Researcher: The target is a DUF86 domain-containing protein from a Chloroflexota bacterium: MMPKDDTVYLREILDCLALIEEYVAGVSYETFLRERMRRDAVIKQIENVGEAARKLSKDFRKQHFEVPWVQIIAMRHVATHEYSSLDWKVVWDTATLDIAPLKEAIQKILAQG

The starting antibody Fv, numbered sequentially along each chain, is: VH: QVQLVQSGAEVKKPGSSVKVSCKASGGTFRDYILSWVRQAPGQGLEWMGWITPIDGSTNYAQKFQGRVIITADESSNTAYMELNSLKSEDTAVYYCAKGILPWEYNLRIPPSSDFDIWGQGTMVTVSS VL: DIVLTQTPLSLPVSLGDQASISCRSSQSVPPGYFGSSLHWYLQKPGQSPKLLIYKISNRLSGVPDRFSGSGSGTDFTLKISRVEAEDLGVYFCSQTDKRLTYTFGAGTKLELK

Backbone model:
């Protein structure tokens, strides 16, 4: 049985992941590069995912090795002090390659209960 | 600039323990992942484990599980690797390393010189 | 545990030659950035190892463009288009898994004929 706090943070992660998917849906990389508001929105949600993951209990993270928690938590700092020098191709690839599999993994954990 | 400075060389007898320190300067120590990697004379690299100082979480290579203890002290920005029940085959240079996991690069600018930082190494000799 | 098999173990070259080093993994590397990843290091005589290439094909800043990494699945290659004296040393591939455990290959010594 999952502590209530961990369930809250998992749902926060899912909400952030869904927003990232929405922000890049039907968008070309060239459009992503031109639209600063979209880039800002994606980065903010990536940071929010990392911060919510940091709040998950250690026991929960150990139980769910299928999710790369250490890597996800590290994302919480990325844009704070280095925004102007972010590698936007990496941000784009993360949003378009890594987010959907992560979302599916979190949904599976919550369905199990 | 991030720098990692390790404690000095040690000579140990079989059956004893060694504790190597790794002091970080620069950067934000609690956000690191600090690994320990060893290299026997004339041989390849062998990962021993890592620690995340932010919460003290560790992960050890199966070969060293039960013999290695990795700790971190945020107040001194220092990580430690203790290896117990030493044998002659534990003779090696022991490195600490930051940034060996490039996942920080996934969402940041191409990393500066402090993305992949290794300590100078600590020679540990185990002989009777 | 992941097993990395490097070939060759020794690679004698003349300066200016093209060099190619193979790394085969017992576990496939997925295409995204999370989870497992494959990297290349160089250790020059008397020095600590240095990261050259992370996540299959990305050169670390300051690494000359004569170095290139490629591959997918379980088969990976590091190429040096024109070997220079500063390139001599031992090359290691390394793989992380989603729990961030590390494996190193046995190394390939690049040395003059």

Where does it sit?

Modeller: On a largely helical surface, with heavy-chain CDR-H2 at target K58 and R61, CDR-H3 near target V78 and S85, and light-chain loops around target Q71 and D98. Every structure and binding effect here is computed, not measured.

Researcher: What does heavy-chain I109E do? This CDR-H3 isoleucine touches target S85 and L86, sharing a backbone hydrogen bond with the serine.

Modeller: Predicted affinity is about unchanged, so the start remains our baseline. Glutamate loses target L86 but keeps the backbone bond, which needs no particular side chain.

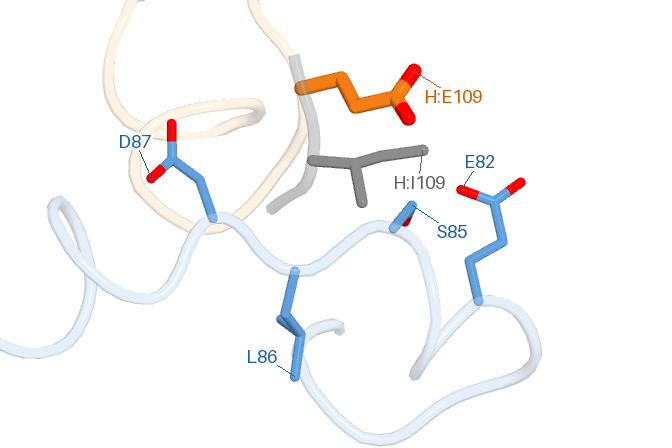
Heavy-chain I109E, old side chain gray and new orange, with target E82, S85, L86 and D87 in blue. In every panel, a dashed line is a polar contact in that particular model; the text goes by what most predictions agree on, which may be fewer bonds.

Researcher: And heavy-chain D31I with light-chain G32R/F34N?

Modeller: The aspartate forms a salt bridge with target R76, the glycine grazes target L97 and D98, and the phenylalanine lies against target P68, Q71, I72, M75 and D98. The candidate is a comparable predicted binder, and the baseline stays. Isoleucine meets target A74 and H77, while neither light-chain replacement makes steady contact. The pose differs, which obscures each swap's effect.

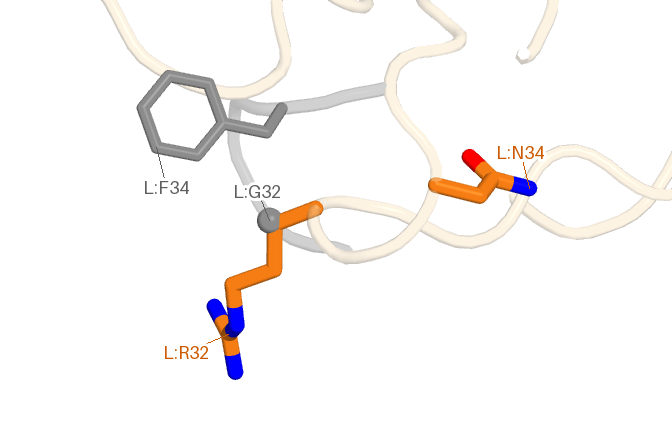
Light-chain G32R/F34N, with the old binder laid onto the new pose.

Researcher: What about light-chain F34L alone, at that same CDR-L1 phenylalanine?

Modeller: It is a better predicted binder and becomes the baseline. Leucine keeps target Q71 and D98, including a backbone hydrogen bond to the latter. It may fit more comfortably than the ring, though the contacts don't explain the gain.

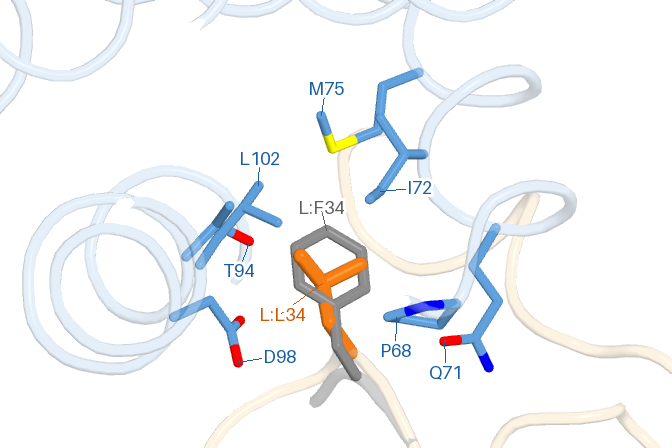
Light-chain F34L with target P68, Q71, I72, M75 and D98.

Researcher: How about heavy-chain D55E/R108K with light-chain G32I?

Modeller: The aspartate engages target K58 and R61, the arginine skims target H81 and S85 through D87, and the glycine grazes target L97 and D98. These swaps are expected to reduce affinity greatly and are dropped. Glutamate keeps the hydrogen bond and salt bridge but stops resting against target K58, lysine brushes target S85, and isoleucine presses on target L97 and D98. Replacing glycine might strain CDR-L1, but no swap is isolated.

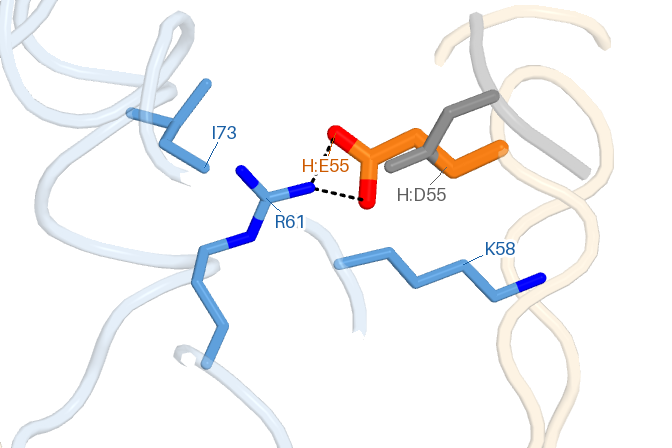
Heavy-chain D55E with target K58, R61 and I73.

Researcher: And heavy-chain N106F/L107K with light-chain R99N?

Modeller: The asparagine hardly reaches target V90, the leucine contacts target I46, V78, V90 and V91, and the arginine leans on target F65. By the model, this candidate is far more likely to bind, and it becomes the baseline.

Phenylalanine covers target M75, V78, V90, V91 and T94, and its backbone bonds to that of target D87. Lysine sits at target H81, and light-chain N99 hydrogen-bonds to the target F65 backbone. Heavy-chain P102 and W103 gain contacts as heavy-chain I109 lets go. CDR-H3 plausibly resettles with the ring shielding a hydrophobic patch from water, though credit belongs to the set.

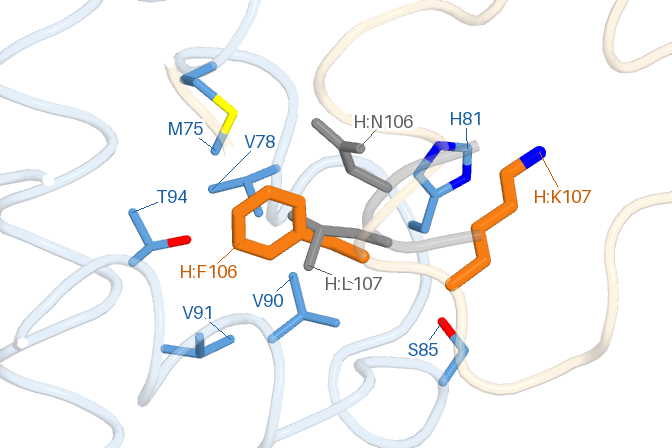
Heavy-chain N106F/L107K with target M75, V78, H81, V90 and V91, the old binder laid onto the new pose.

Researcher: What of heavy-chain W50Y/F106L with light-chain N99L? The tryptophan rests on target V70, and the others make the contacts just described.

Modeller: That is a much poorer predicted binder, so the baseline holds. Tyrosine scarcely reaches target V70, heavy-chain L106 misses target T94, and light-chain L99 lacks the bond to target F65. Light-chain P31 and K98 also lose contacts. Smaller side chains and lost hydrogen bonds probably loosen the fit together.

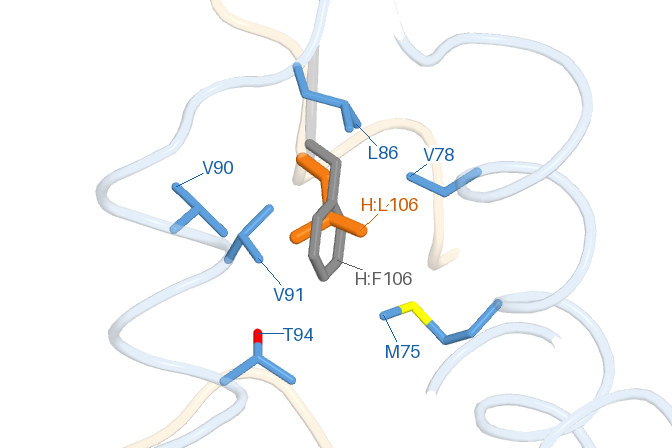
Heavy-chain F106L with target M75, V78, V90, V91 and T94.

Researcher: Heavy-chain I54, in CDR-H2, just brushes target R76. What does I54Y do?

Modeller: It is predicted to stabilize the complex and joins the baseline. Tyrosine lies against target R54 and I73, although heavy-chain R30 now approaches the like-charged target R76. Either the new packing or the removal of isoleucine could be responsible.

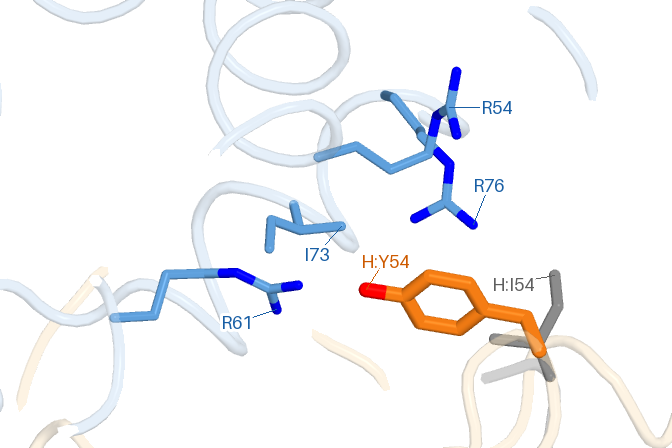
Heavy-chain I54Y with target R54, R61, I73 and R76.

Researcher: And heavy-chain Y105M, where the tyrosine only grazes target V90?

Modeller: Expect a weaker binder; tyrosine stays. Methionine grazes the same valine, and heavy-chain D31 gains a salt bridge with target R76, so contacts don't explain the loss. Perhaps the ring supports the shape of CDR-H3.

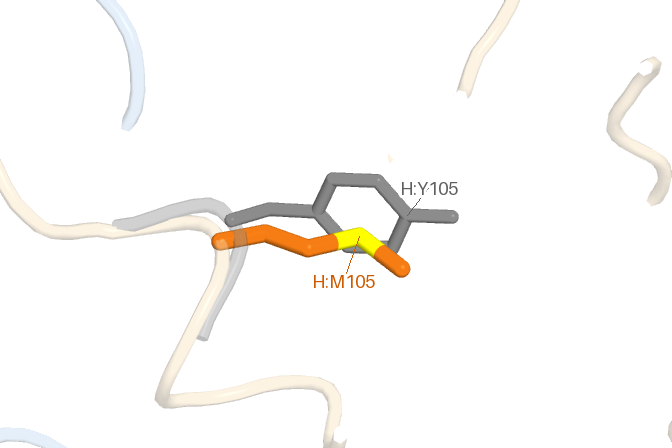
Close-up of heavy-chain Y105M.

Researcher: What happens with heavy-chain G56Y/P102K/R108K?

Modeller: Glycine skims target K58, proline nestles against target Q71, A74 and M75, and arginine now contacts target S85 and D87. The combination is predicted to destabilize the complex severely and is discarded. Tyrosine finds no steady partner, heavy-chain K102 trades target A74 for a hydrogen bond to target T94, and heavy-chain K108 adds target S84 and L86. Heavy-chain W103 loses target V78, and light-chain G35 its bond to target Q71. Replacing glycine and proline may distort the loops.

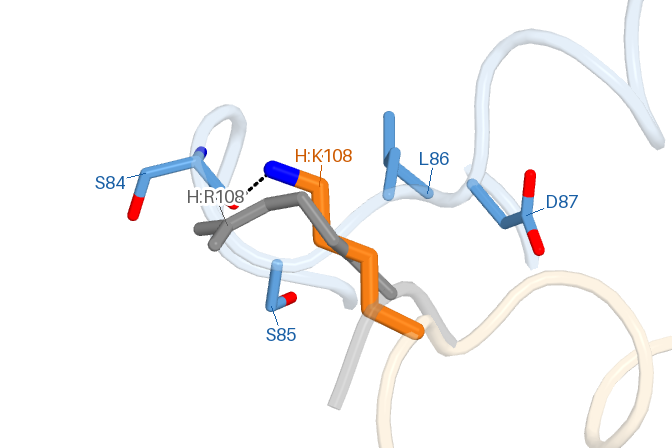
Heavy-chain R108K with target S84, S85, L86 and D87.

Researcher: And heavy-chain Y54S, replacing the ring against target R54 and I73?

Modeller: Modelled affinity hardly moves, and the baseline keeps tyrosine. Serine merely brushes target R76, while heavy-chain R108 gains a bond to the target L86 backbone. The ring seems dispensable, so the earlier gain may owe more to removing isoleucine.

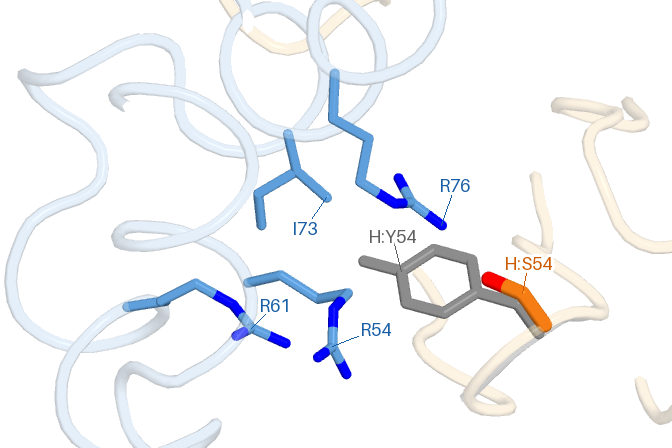
Heavy-chain Y54S with target R54, R61, I73 and R76.

Researcher: How does heavy-chain D31A/R108N with light-chain N99I fare?

Modeller: The old residues hydrogen-bond to target H77, S85 and F65, respectively. This is expected to be a far weaker binder and is not kept. Alanine has no steady contact, asparagine retains the backbone bond with less packing, and isoleucine touches target F65 without bonding. Heavy-chain Y54 loses target R54, and heavy-chain D55 its salt bridge. The lost polar contacts likely add up.

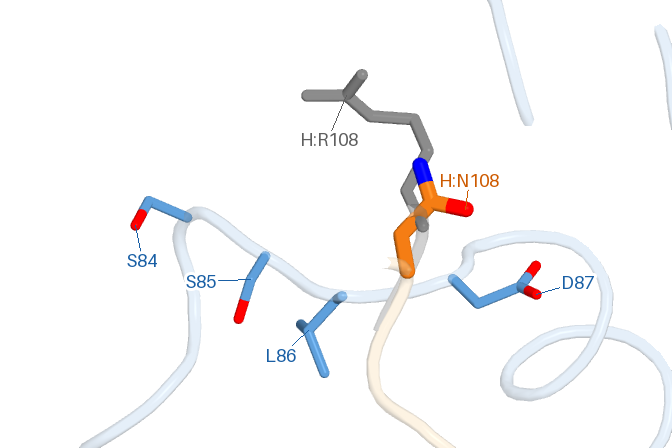
Heavy-chain R108N with target S84, S85, L86 and D87.

Researcher: Light-chain L100, in CDR-L3, sits against target V70 and Q71. What about L100G?

Modeller: The model makes it less likely to bind, so leucine remains. Glycine scarcely reaches target V70, and a new backbone bond from light-chain D97 to target Q71 apparently cannot replace the nonpolar bulk.

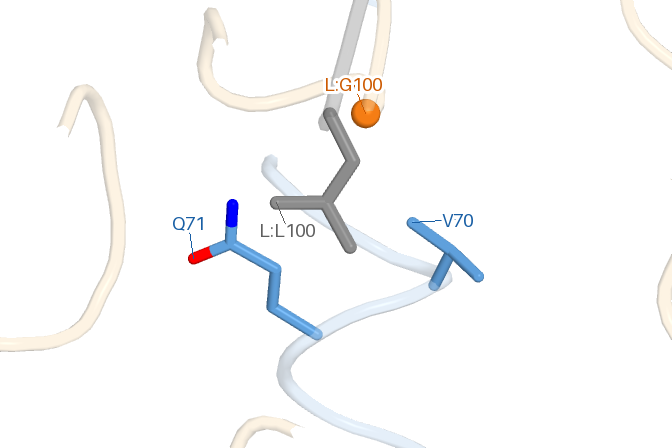
Light-chain L100G with target V70 and Q71.

Researcher: And heavy-chain S57D, at a serine lightly touching target K58 and R61?

Modeller: Predicted binding is much the same, leaving the baseline unchanged. Aspartate meets target K58 and forms salt bridges with target R61 and K62. The cost of stripping water from these charges may cancel their attraction.

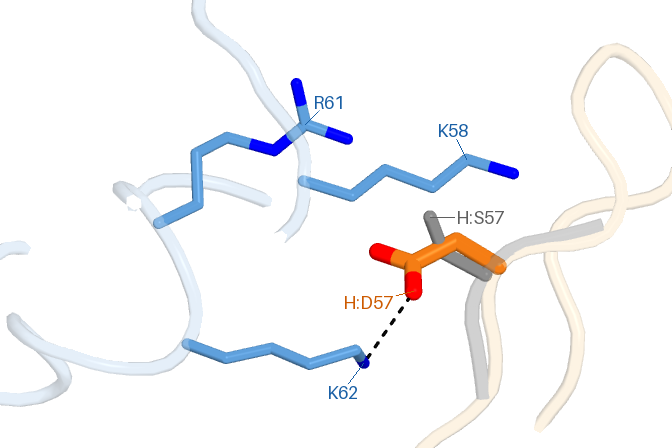
Heavy-chain S57D with target K58, R61 and K62.

Researcher: What about heavy-chain K107H with light-chain G35Y/D97K?

Modeller: Lysine now rests on target E82, the glycine backbone bonds to target Q71, and aspartate grazes that glutamine. The candidate is a far poorer predicted binder and is set aside. Histidine hydrogen-bonds to target V78 and S85, tyrosine exchanges target Q71 for target P68 and L102, and the new lysine stays marginal. Heavy-chain P102 and light-chain L34 both lose target M75. Bulk in place of glycine may displace the loops, though the other swaps could contribute.

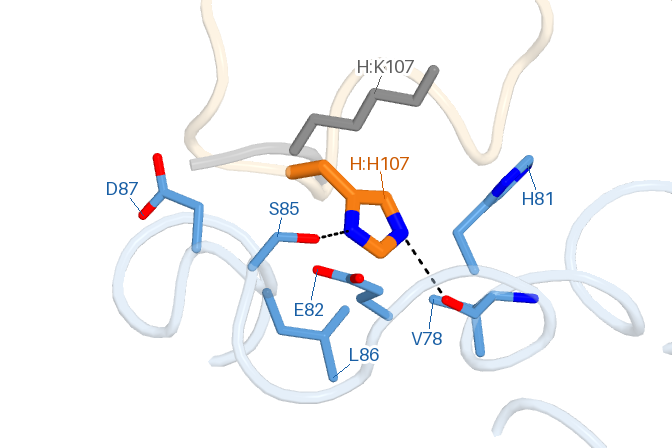
Heavy-chain K107H with target V78, H81, E82, S85 and L86.

Researcher: Which design comes out best?

Modeller: The one carrying heavy-chain I54Y/N106F/L107K and light-chain F34L/R99N, a far better predicted binder than the start, with a confidently modelled interface: VH: QVQLVQSGAEVKKPGSSVKVSCKASGGTFRDYILSWVRQAPGQGLEWMGWITPYDGSTNYAQKFQGRVIITADESSNTAYMELNSLKSEDTAVYYCAKGILPWEYFKRIPPSSDFDIWGQGTMVTVSS VL: DIVLTQTPLSLPVSLGDQASISCRSSQSVPPGYLGSSLHWYLQKPGQSPKLLIYKISNRLSGVPDRFSGSGSGTDFTLKISRVEAEDLGVYFCSQTDKNLTYTFGAGTKLELK

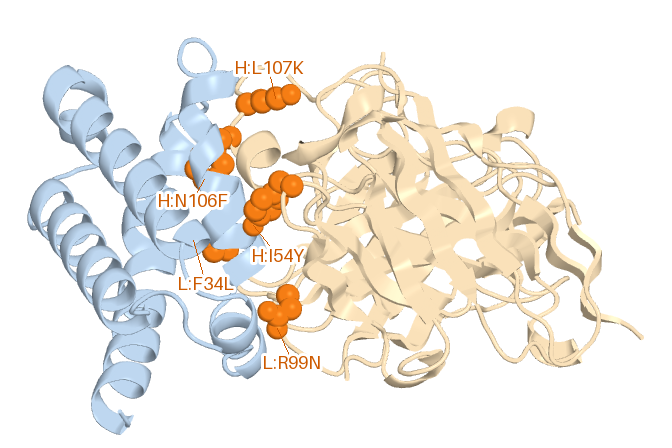
The final complex, target pale blue and binder pale orange, with side chains that differ from the start as orange spheres.

Researcher: So what does this target want?

Modeller: The predictions favor an aromatic at heavy-chain 106 over target M75, V78, V90 and V91, together with lysine at heavy-chain 107 and a hydrogen-bonding asparagine at light-chain 99. They favor leucines at light-chain 34 and 100 near target Q71, and tyrosine over methionine at heavy-chain 105. Heavy-chain 54 accepts tyrosine or serine. The favored interface also keeps heavy-chain W50 on target V70, and heavy-chain D31 and D55 at target H77 and R61.

Extra salt bridges from heavy-chain 57 bring no clear predicted gain. The predictions argue against stripping the side chain from light-chain 100 and, less certainly because those swaps come in groups, against putting bulky residues in place of heavy-chain G56, heavy-chain P102 or light-chain G35.